Client: The target is an anti-sigma factor antagonist from Alphaproteobacteria, or possibly one domain of it. Its site is a mostly helical surface, met by two helices of a 67-residue minibinder.

Target: MEYQVDVKEDVFEAKLSEKITFSDLDGFREMVKRMVASHSENNIVDLSAVEFIDSAGLGMLLLARDEISKTSANLTLRSPQGQVKRMFSVARFDQMFEIDNS

Starting binder: LSRAEEFRARKNRLARRFHRGMREAFRRFADTGSTARLKREVDRIGEDIFRGLREVEREEAEDEAAQ

A model of the two together, with the target as the first chain:
């Protein structure tokens, strides 16, 4: 997993790429910690360049949801594609997350 | 319940079990700090839940073809 951060106008945007699997746990937790520390009202995880996610990766997204929910901020998952979108459908992530498919 | 509603309900129950199981696994990780334990738990949850979901999808496809 690689990610790039852009913070503007109270929006924290993390654009992820490659794969999200258990081996990415440390990097993913660090990203969530930066998200919380930014105190941004709106947090976006852009998934448009992510090619693959497994069940552990889905669990890590649920961890991010739980961490952000302890604040007054929002979390949005943006543009899941292909295999990632199929995994979100299977896990019923539409019931757990705000998902922006733009 | 219709057949379609029954299949949807089964998929929803499996998804909720997945959500709960993962949340609990990460909560225990916060207490233990053990990435090895976390990996075993998340892998087991994934295997169990997605096996169940594939079975529901297979049964749903068979039922649809029989109509």
């Amino acid at each position: 997993m690689e990610y790039q951060v852009d913070v503007k106008e109270d929006v924290f945007e993390a654009k992820l790429s490659e794969k999200i699997t258990f081996s990415d746990l440390d990097g993913f937790r660090e990203m969530v910690k930066r998200m919380v520390a930014s105190h941004s009202e709106n947090n976006i995880v852009d998934l448009s360049a992510v090619e693959f996610i497994d069940s552990a990766g889905l669990g890590m997204l649920l961890l991010a949801r739980d961490e952000i929910s302890k604040t007054s901020a929002n979390l949005t998952l943006r543009s899941p594609q292909g295999q990632v979108k199929r995994m979100f459908s299977v896990a019923r992530f539409d019931q757990m997350f705000e998902i922006d498919n733009s | 319940l219709s057949r379609a509603e029954e299949f949807r309900a089964r998929k929803n129950r499996l998804a909720r079990r997945f959500h709960r199981g993962m949340r609990e696994a990460f909560r225990r990780f916060a207490d233990t700090g053990s990435t090895a334990r976390l990996k075993r738990e998340v892998d087991r949850i994934g295997e169990d839940i997605f096996r169940g979901l594939r079975e529901v999808e297979r049964e749903e496809a068979e039922d649809e073809a029989a109509q």

Consultant: That site has a largely nonpolar middle, including the target's Leu58, Gly59, Leu62 and Val90, with charged Asp26, Asp66 and Arg92 around it. Every structure and every effect on binding here is a computed judgment about a modelled interface, not a measurement. Each mutant is compared with the template, meaning the best design so far.

Client: Thr35, on the binder's second helix, only grazes the target's Phe22 and Leu25. Does binding survive T35F intact?

Consultant: No, it is predicted to weaken. The new ring lies against the target's Phe22, Leu25 and Asp26, so added contact is not enough. Perhaps a bulky nonpolar group is a poor neighbour for the aspartate.

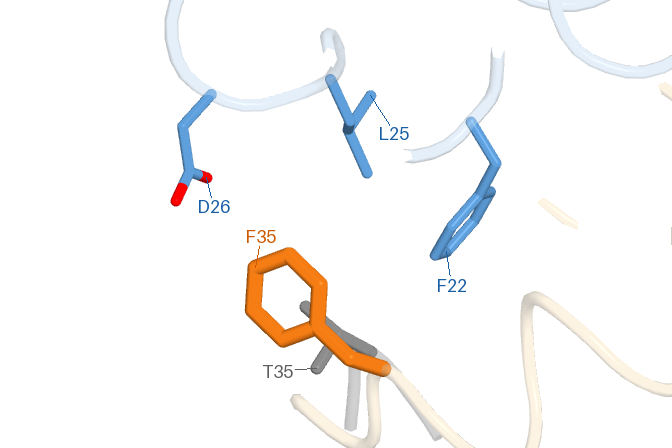
T35F is shown with the old side chain gray, the new one orange, and the target's Phe22, Leu25 and Asp26 blue. Throughout, dashed lines are the polar contacts of just the one model drawn; the description keeps to bonds found in a majority of the models.

Client: Lys39, on the same binder helix, rests against the target's Phe22. Rate K39R: helps, hurts, or neutral?

Consultant: Neutral, by prediction, so the template keeps lysine. Arginine reaches the same ring, probably because it too has a long nonpolar stem ending in a positive charge.

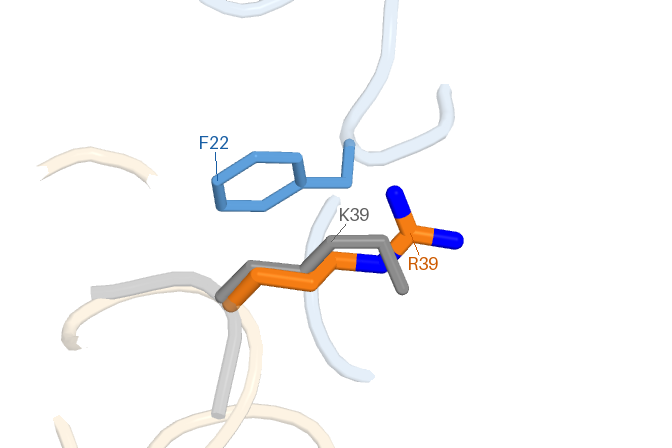
K39R is shown beside the target's Phe22.

Client: Would you be able to tell me whether K39L, at that same contact with Phe22, damages the interface?

Consultant: Yes, predicted binding suffers badly, and the binder can no longer be placed reliably. Since arginine is tolerated, this position may need length, positive charge or both, which leucine lacks.

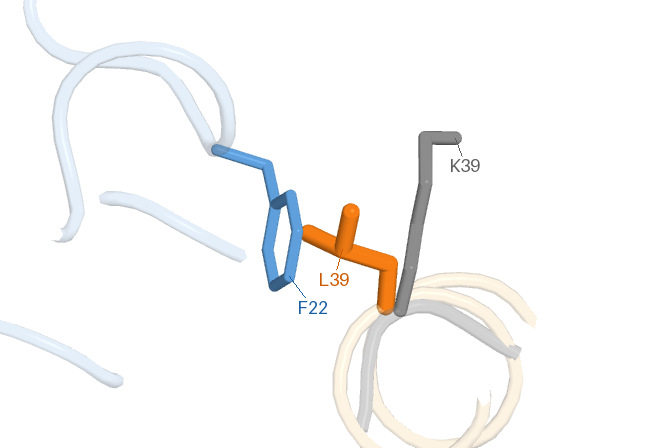
K39L is laid onto the earlier design's pose, next to the target's Phe22.

Client: Phe50, on the binder's second helix, touches the target's Ser55, Leu58, Met87 and Val90. Does F50E reduce affinity?

Consultant: No, predicted affinity seems steady, though the substitution is not kept. Glutamate makes no lasting contact with the target, and the contacts don't explain why losing the ring costs so little.

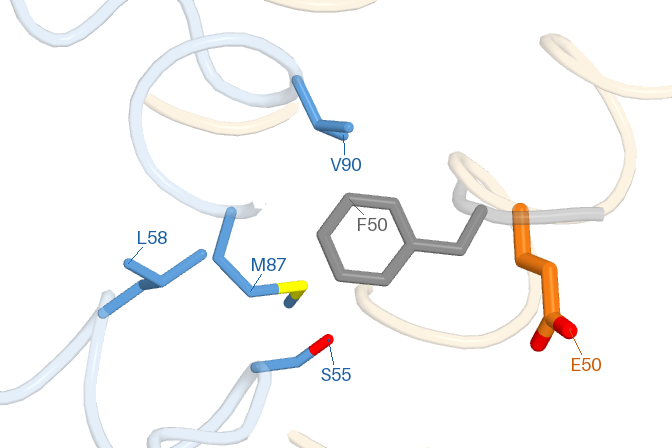
F50E is shown with the target's Ser55, Leu58, Met87 and Val90.

Client: On the binder's first helix, Phe26 covers the target's Gly59, Met60 and Leu63. What does F26V do to the strength of the complex?

Consultant: It weakens the modelled complex greatly, leaving no dependable binding arrangement. Glycine has no side chain and leaves room on the target helix, which a ring can fill and a short valine probably cannot.

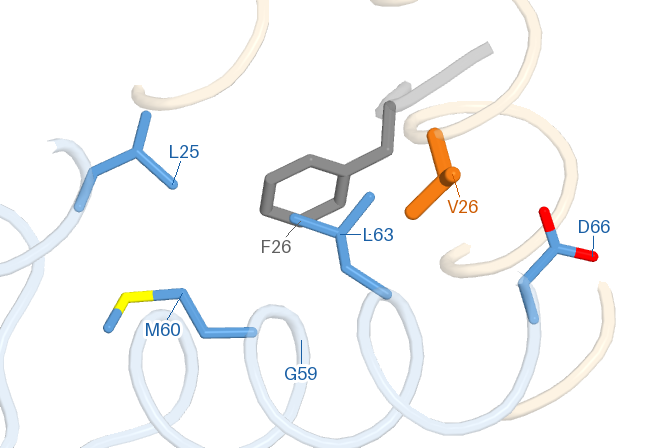
F26V is shown among the target's Leu25, Gly59, Met60, Leu63 and Asp66.

Client: The binder's Leu38 and Lys39 both lean on the target's Phe22. Does binding survive L38E+K39R intact?

Consultant: No, it is predicted to weaken sharply, and the binder's placement becomes uncertain. K39R alone is neutral, which points to L38E, probably because it puts a carboxylate where leucine covers an aromatic ring.

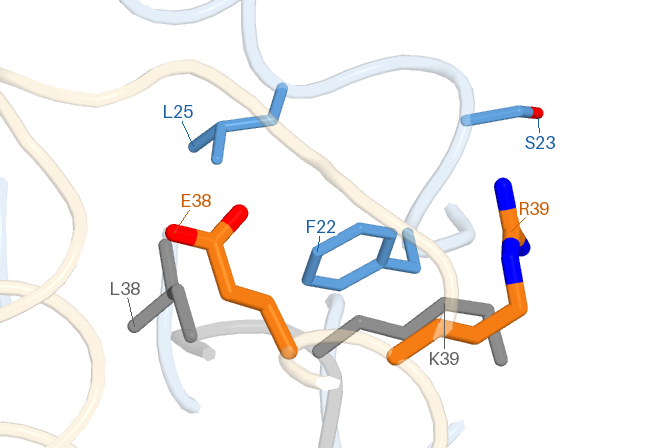
L38E+K39R is shown near the target's Phe22, Ser23 and Leu25.

Client: Glu57, far along the binder's second helix, just brushes the target's Val90. Rate E57Q: helps, hurts, or neutral?

Consultant: Helps, according to the prediction, and this mutant becomes the template. Glutamine touches Val90 just as lightly, so the contacts don't account for the gain. Removing a charge beside a nonpolar patch may contribute.

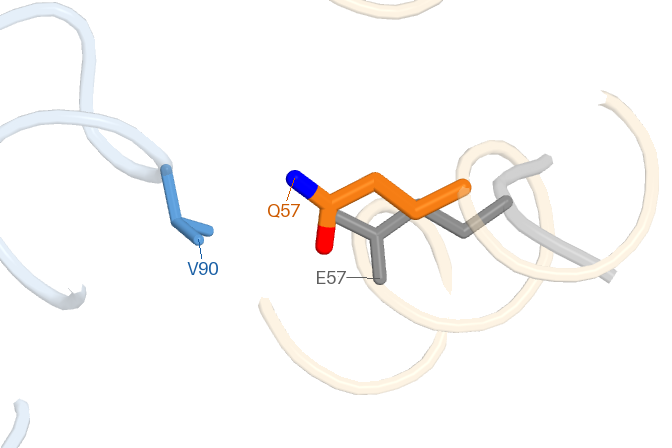
E57Q is shown beside the target's Val90.

Client: In this template, Lys39 meets the target's Phe22, while Phe50 meets its Ser55, Leu58, Met87, Val90 and Ala91. Can you tell me whether K39M+F50I damages the interface?

Consultant: Yes, binding is expected to suffer severely, with no trustworthy pose to inspect. Neither substitution is isolated, although losing the charge at binder position 39 would fit the K39L result.

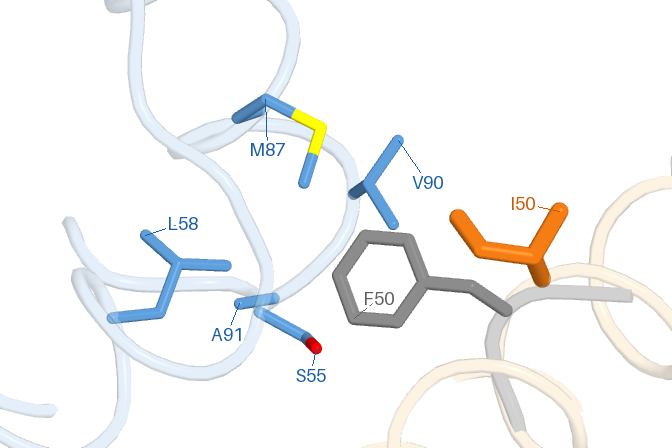
F50I is shown with the target's Ser55, Leu58, Met87, Val90 and Ala91.

Client: Asn12, on the binder's first helix, hydrogen-bonds to the target's Arg92, and Thr35 skims the target's Phe22. Does N12D+T35W reduce affinity?

Consultant: Yes, predicted affinity falls steeply. Asp12 forms a salt bridge with Arg92 and a hydrogen bond to the target's Gln95, while Trp35 covers the target's Phe22, Leu25 and Asp26. However, the binder's Phe18, Phe29 and Phe50 lose touch with the target's Ser55, Arg29 and Leu58 respectively, and the binder's Arg8 comes close to the like-charged Arg92. The tryptophan may shift the binder, which would fit the poor showing of T35F, but the pair cannot separate the causes.

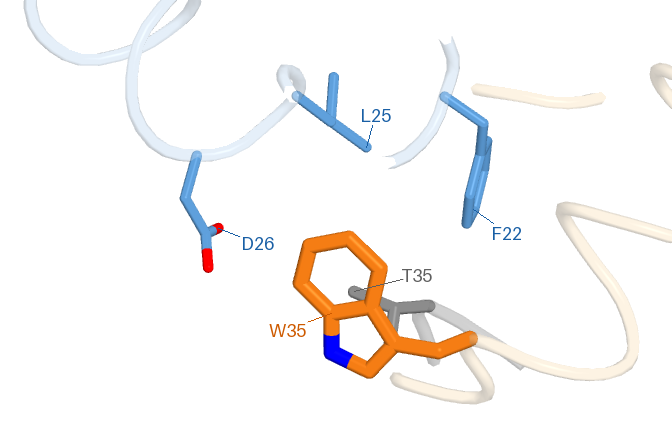
T35W is shown with the target's Phe22, Leu25 and Asp26.

Client: Arg8, on the template's first helix, has no stable partner on the target. What does R8E do to the strength of the complex?

Consultant: It strengthens the modelled complex greatly and joins E57Q in the template. Glu8 forms a salt bridge with the target's Arg92, so the charge reversal plausibly turns repulsion into attraction. The binder's Lys11 also settles against Arg92 despite their like charges. The gain comes even though the binder's Phe18 and Phe50 leave the target's Ser55, and Phe50 leaves Leu58 too.

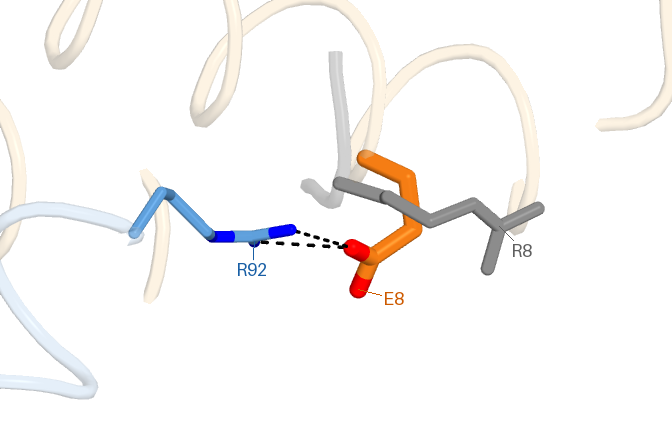
R8E is shown with the target's Arg92.

Client: The binder's Phe50 now sits on the target's Met87 and Val90. Does binding survive F50V intact?

Consultant: No, it weakens in the prediction. Valine keeps no steady hold on the target, and the binder's Phe26 loses a contact with the target's Leu25. Ring loss alone is an incomplete explanation, because glutamate is tolerated in the starting design. Valine's poor fit to helices, or the changed template, may matter.

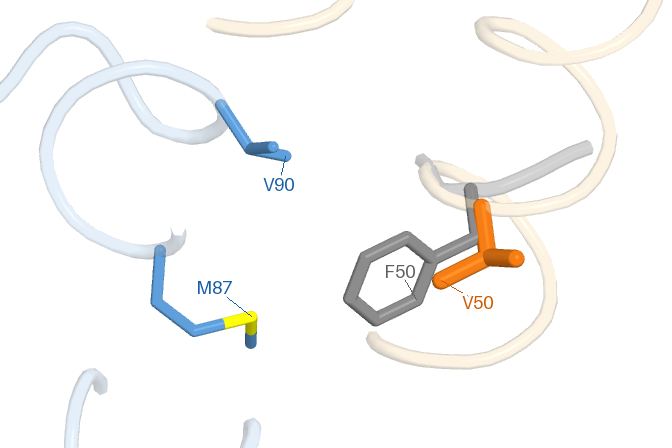
F50V is shown beside the target's Met87 and Val90.

Client: On the binder's second helix, Thr35 now rests on the target's Phe22, and Ile49 on its Val90. Rate T35K+I49F: helps, hurts, or neutral?

Consultant: Helps, as computed, and both enter the template. Lys35 makes a salt bridge with the target's Asp26, and Phe49 spans the target's Val90 and Ala91. Elsewhere, the binder's Phe18 trades the target's Leu62 for Ser55, its Arg23 settles against Asp66, and its Lys11 leaves Arg92. Either charge pairing or broader nonpolar cover could supply the gain, so neither substitution gets sole credit.

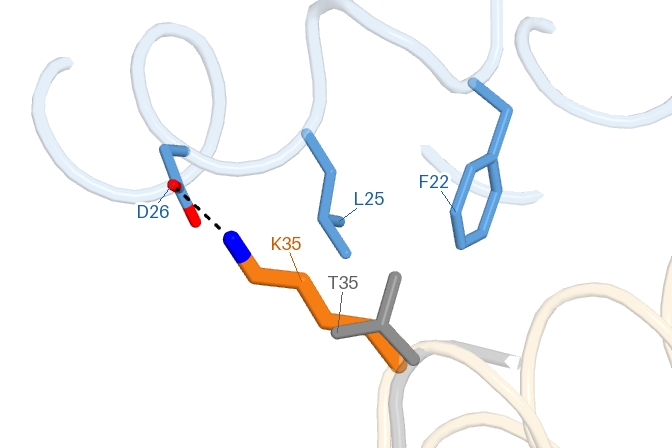
T35K is shown with the target's Phe22, Leu25 and Asp26.

Client: The binder's Phe26 still covers the target's Gly59, Met60 and Leu63. Would you be able to tell me whether F26M damages the interface?

Consultant: No, predicted binding likely holds, and the template keeps phenylalanine. Methionine reaches the same residues. Set beside F26V, this suggests that nonpolar reach matters more here than aromatic character.

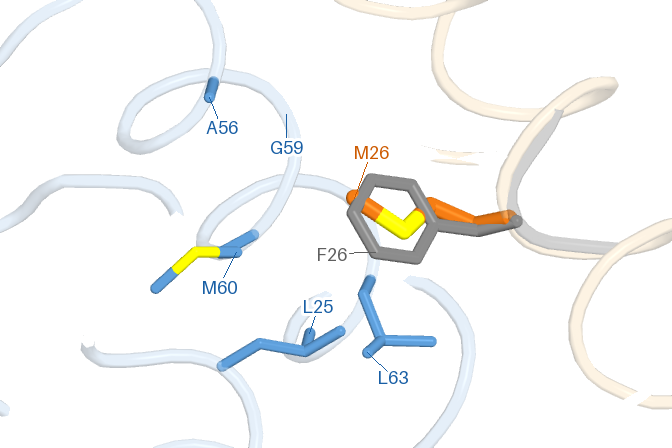
F26M is shown among the target's Leu25, Ala56, Gly59, Met60 and Leu63.

Client: His19, on the binder's first helix, hydrogen-bonds to the backbone of the target's Ala91 and touches its Met96. Does H19I reduce affinity?

Consultant: No, computed affinity seems steady, and histidine stays. Isoleucine lies against the target's Leu62 and Met96, while the binder's Met22 loses its contact with Leu62 and its Arg23 no longer rests on Asp66. Nonpolar packing may offset the missing hydrogen bond.

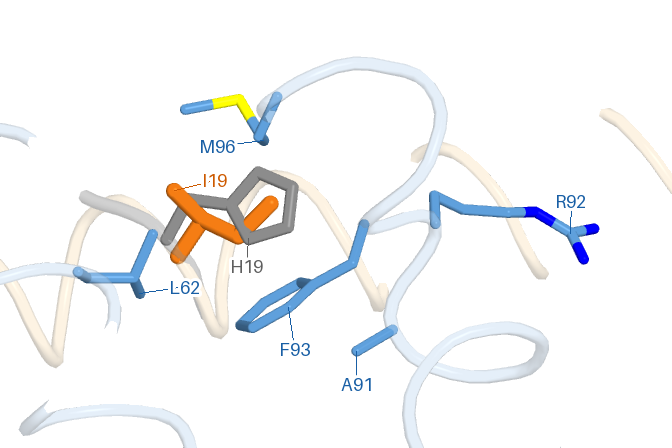
H19I is shown with the target's Leu62, Ala91, Arg92, Phe93 and Met96.

Client: The binder's Glu8 pairs with the target's Arg92. What does the reversal E8R do to the strength of the complex?

Consultant: Nothing notable is predicted, and Glu8 stays. Arginine loses the salt bridge and finds no other partner, so the contacts don't explain this after the large gain from R8E. Possibly T35K+I49F makes the interface less dependent on that pairing.

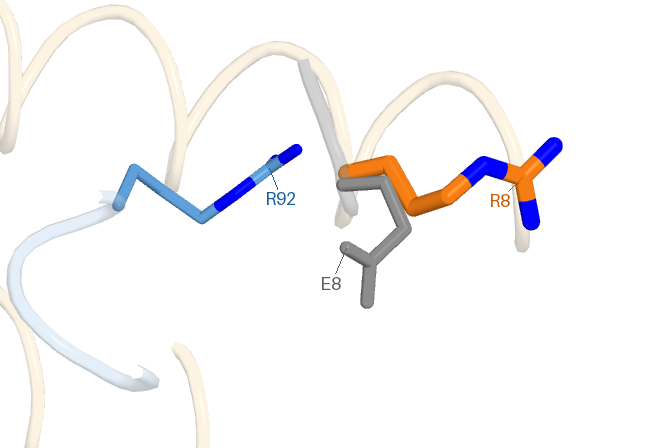
E8R is shown with the target's Arg92.

Client: Gly46, on the binder's second helix, is only just in reach of the target's Ser55. Does binding survive G46S intact?

Consultant: Yes, intact by prediction, with no gain to carry forward. Serine hydrogen-bonds to Ser55. The binder's Lys11 and Lys35 also meet the target's Arg92 and Phe22 respectively, while its Met22 leaves Leu62. The new bond may merely replace one made with water.

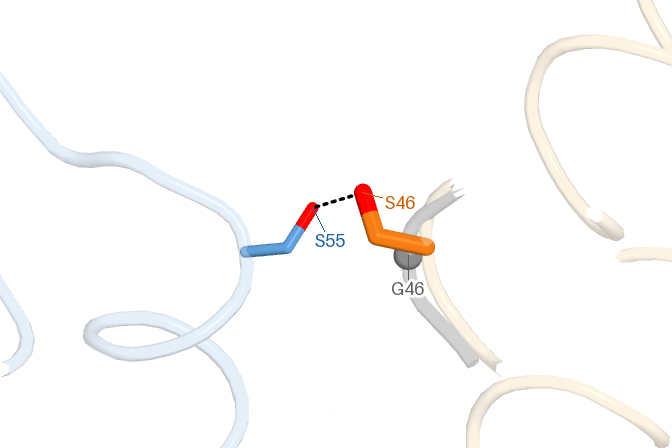
G46S is shown beside the target's Ser55.

Client: On the binder's first helix, Asn12 hydrogen-bonds to the target's Arg92, and Arg23 lies against the target's Asp66, near its like-charged Arg65. Rate N12D+R23K: helps, hurts, or neutral?

Consultant: Neutral in the prediction, so neither is kept. Asp12 forms a salt bridge with Arg92, and Lys23 with Asp66, but surface charge pairs often yield little net benefit. Tolerance of Asp12 here also casts more suspicion on the tryptophan in N12D+T35W.

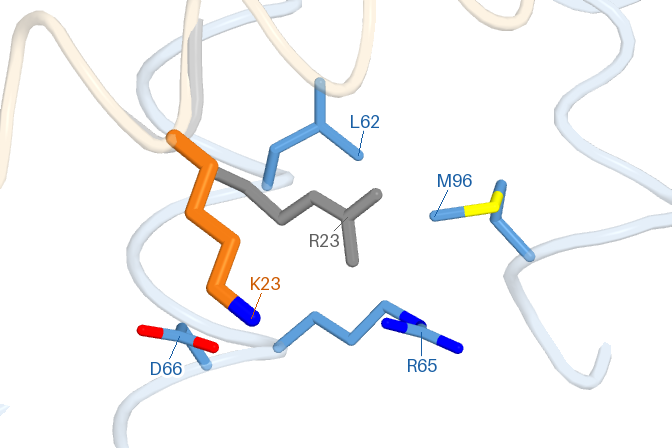
R23K is shown with the target's Leu62, Arg65, Asp66 and Met96.

Client: Can you tell me whether R23L, replacing that same arginine beside the target's Arg65 and Asp66, damages the interface?

Consultant: No, binding is expected to hold, and the template is unchanged. Leucine still touches Asp66, so a positive charge seems optional here. Attraction to Asp66 and repulsion from Arg65 may roughly cancel.

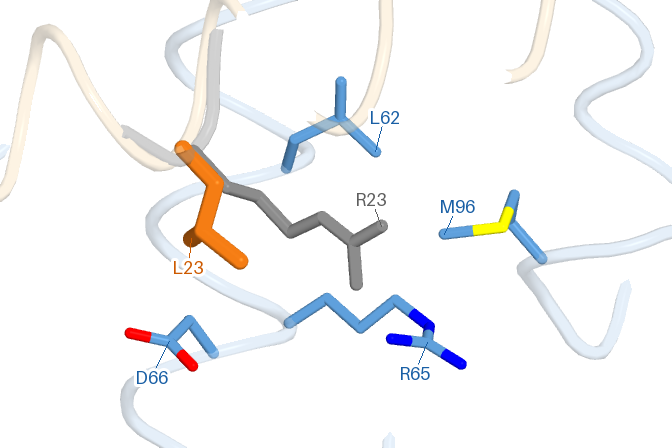
R23L is shown with the target's Leu62, Arg65, Asp66 and Met96.

Client: Which design ranks best overall?

Consultant: The one carrying R8E+T35K+I49F+E57Q. Its predicted binding is far better than the starting binder's, and its interface is modelled with confidence.

Best design: LSRAEEFEARKNRLARRFHRGMREAFRRFADTGSKARLKREVDRIGEDFFRGLREVQREEAEDEAAQ

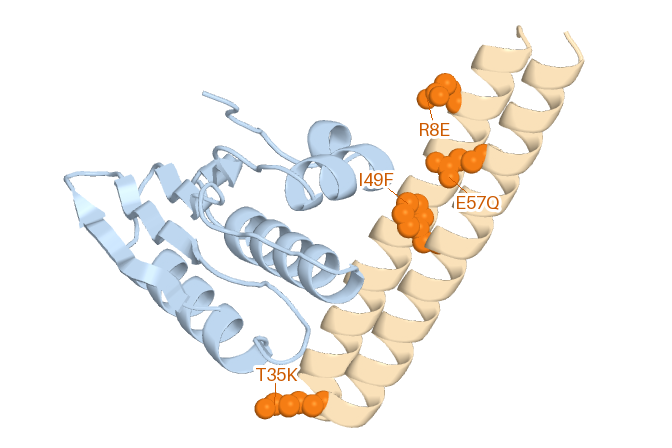
The whole complex is shown with the target pale blue, the binder pale orange, and the side chains that differ from the start as orange spheres.

Client: So what does this target want from a binder?

Consultant: The predictions favor a nonpolar core. On the binder's first helix, Phe18, Met22 and Phe26 cover the target helix from Ser55 to Leu63, and position 26 needs the reach of phenylalanine or methionine. On the second, they favor leucine at 38 and lysine or arginine at 39 against the target's Phe22.

Around that core, they favor Glu8 facing the target's Arg92, though its value depends on the template, and uncharged Gln57 near the target's Val90. Lys35 facing the target's Asp26 and Phe49 over its Val90 and Ala91 are favored as a pair. Binder positions 12, 19, 23 and 46 show some latitude, but new polar bonds there bring no clear predicted gain.

The predictions argue against valine at binder positions 26 and 50, leucine at 39, large aromatics at 35 and probably glutamate at 38. Above all, they favor preserving the cover over the target's Gly59 and Phe22.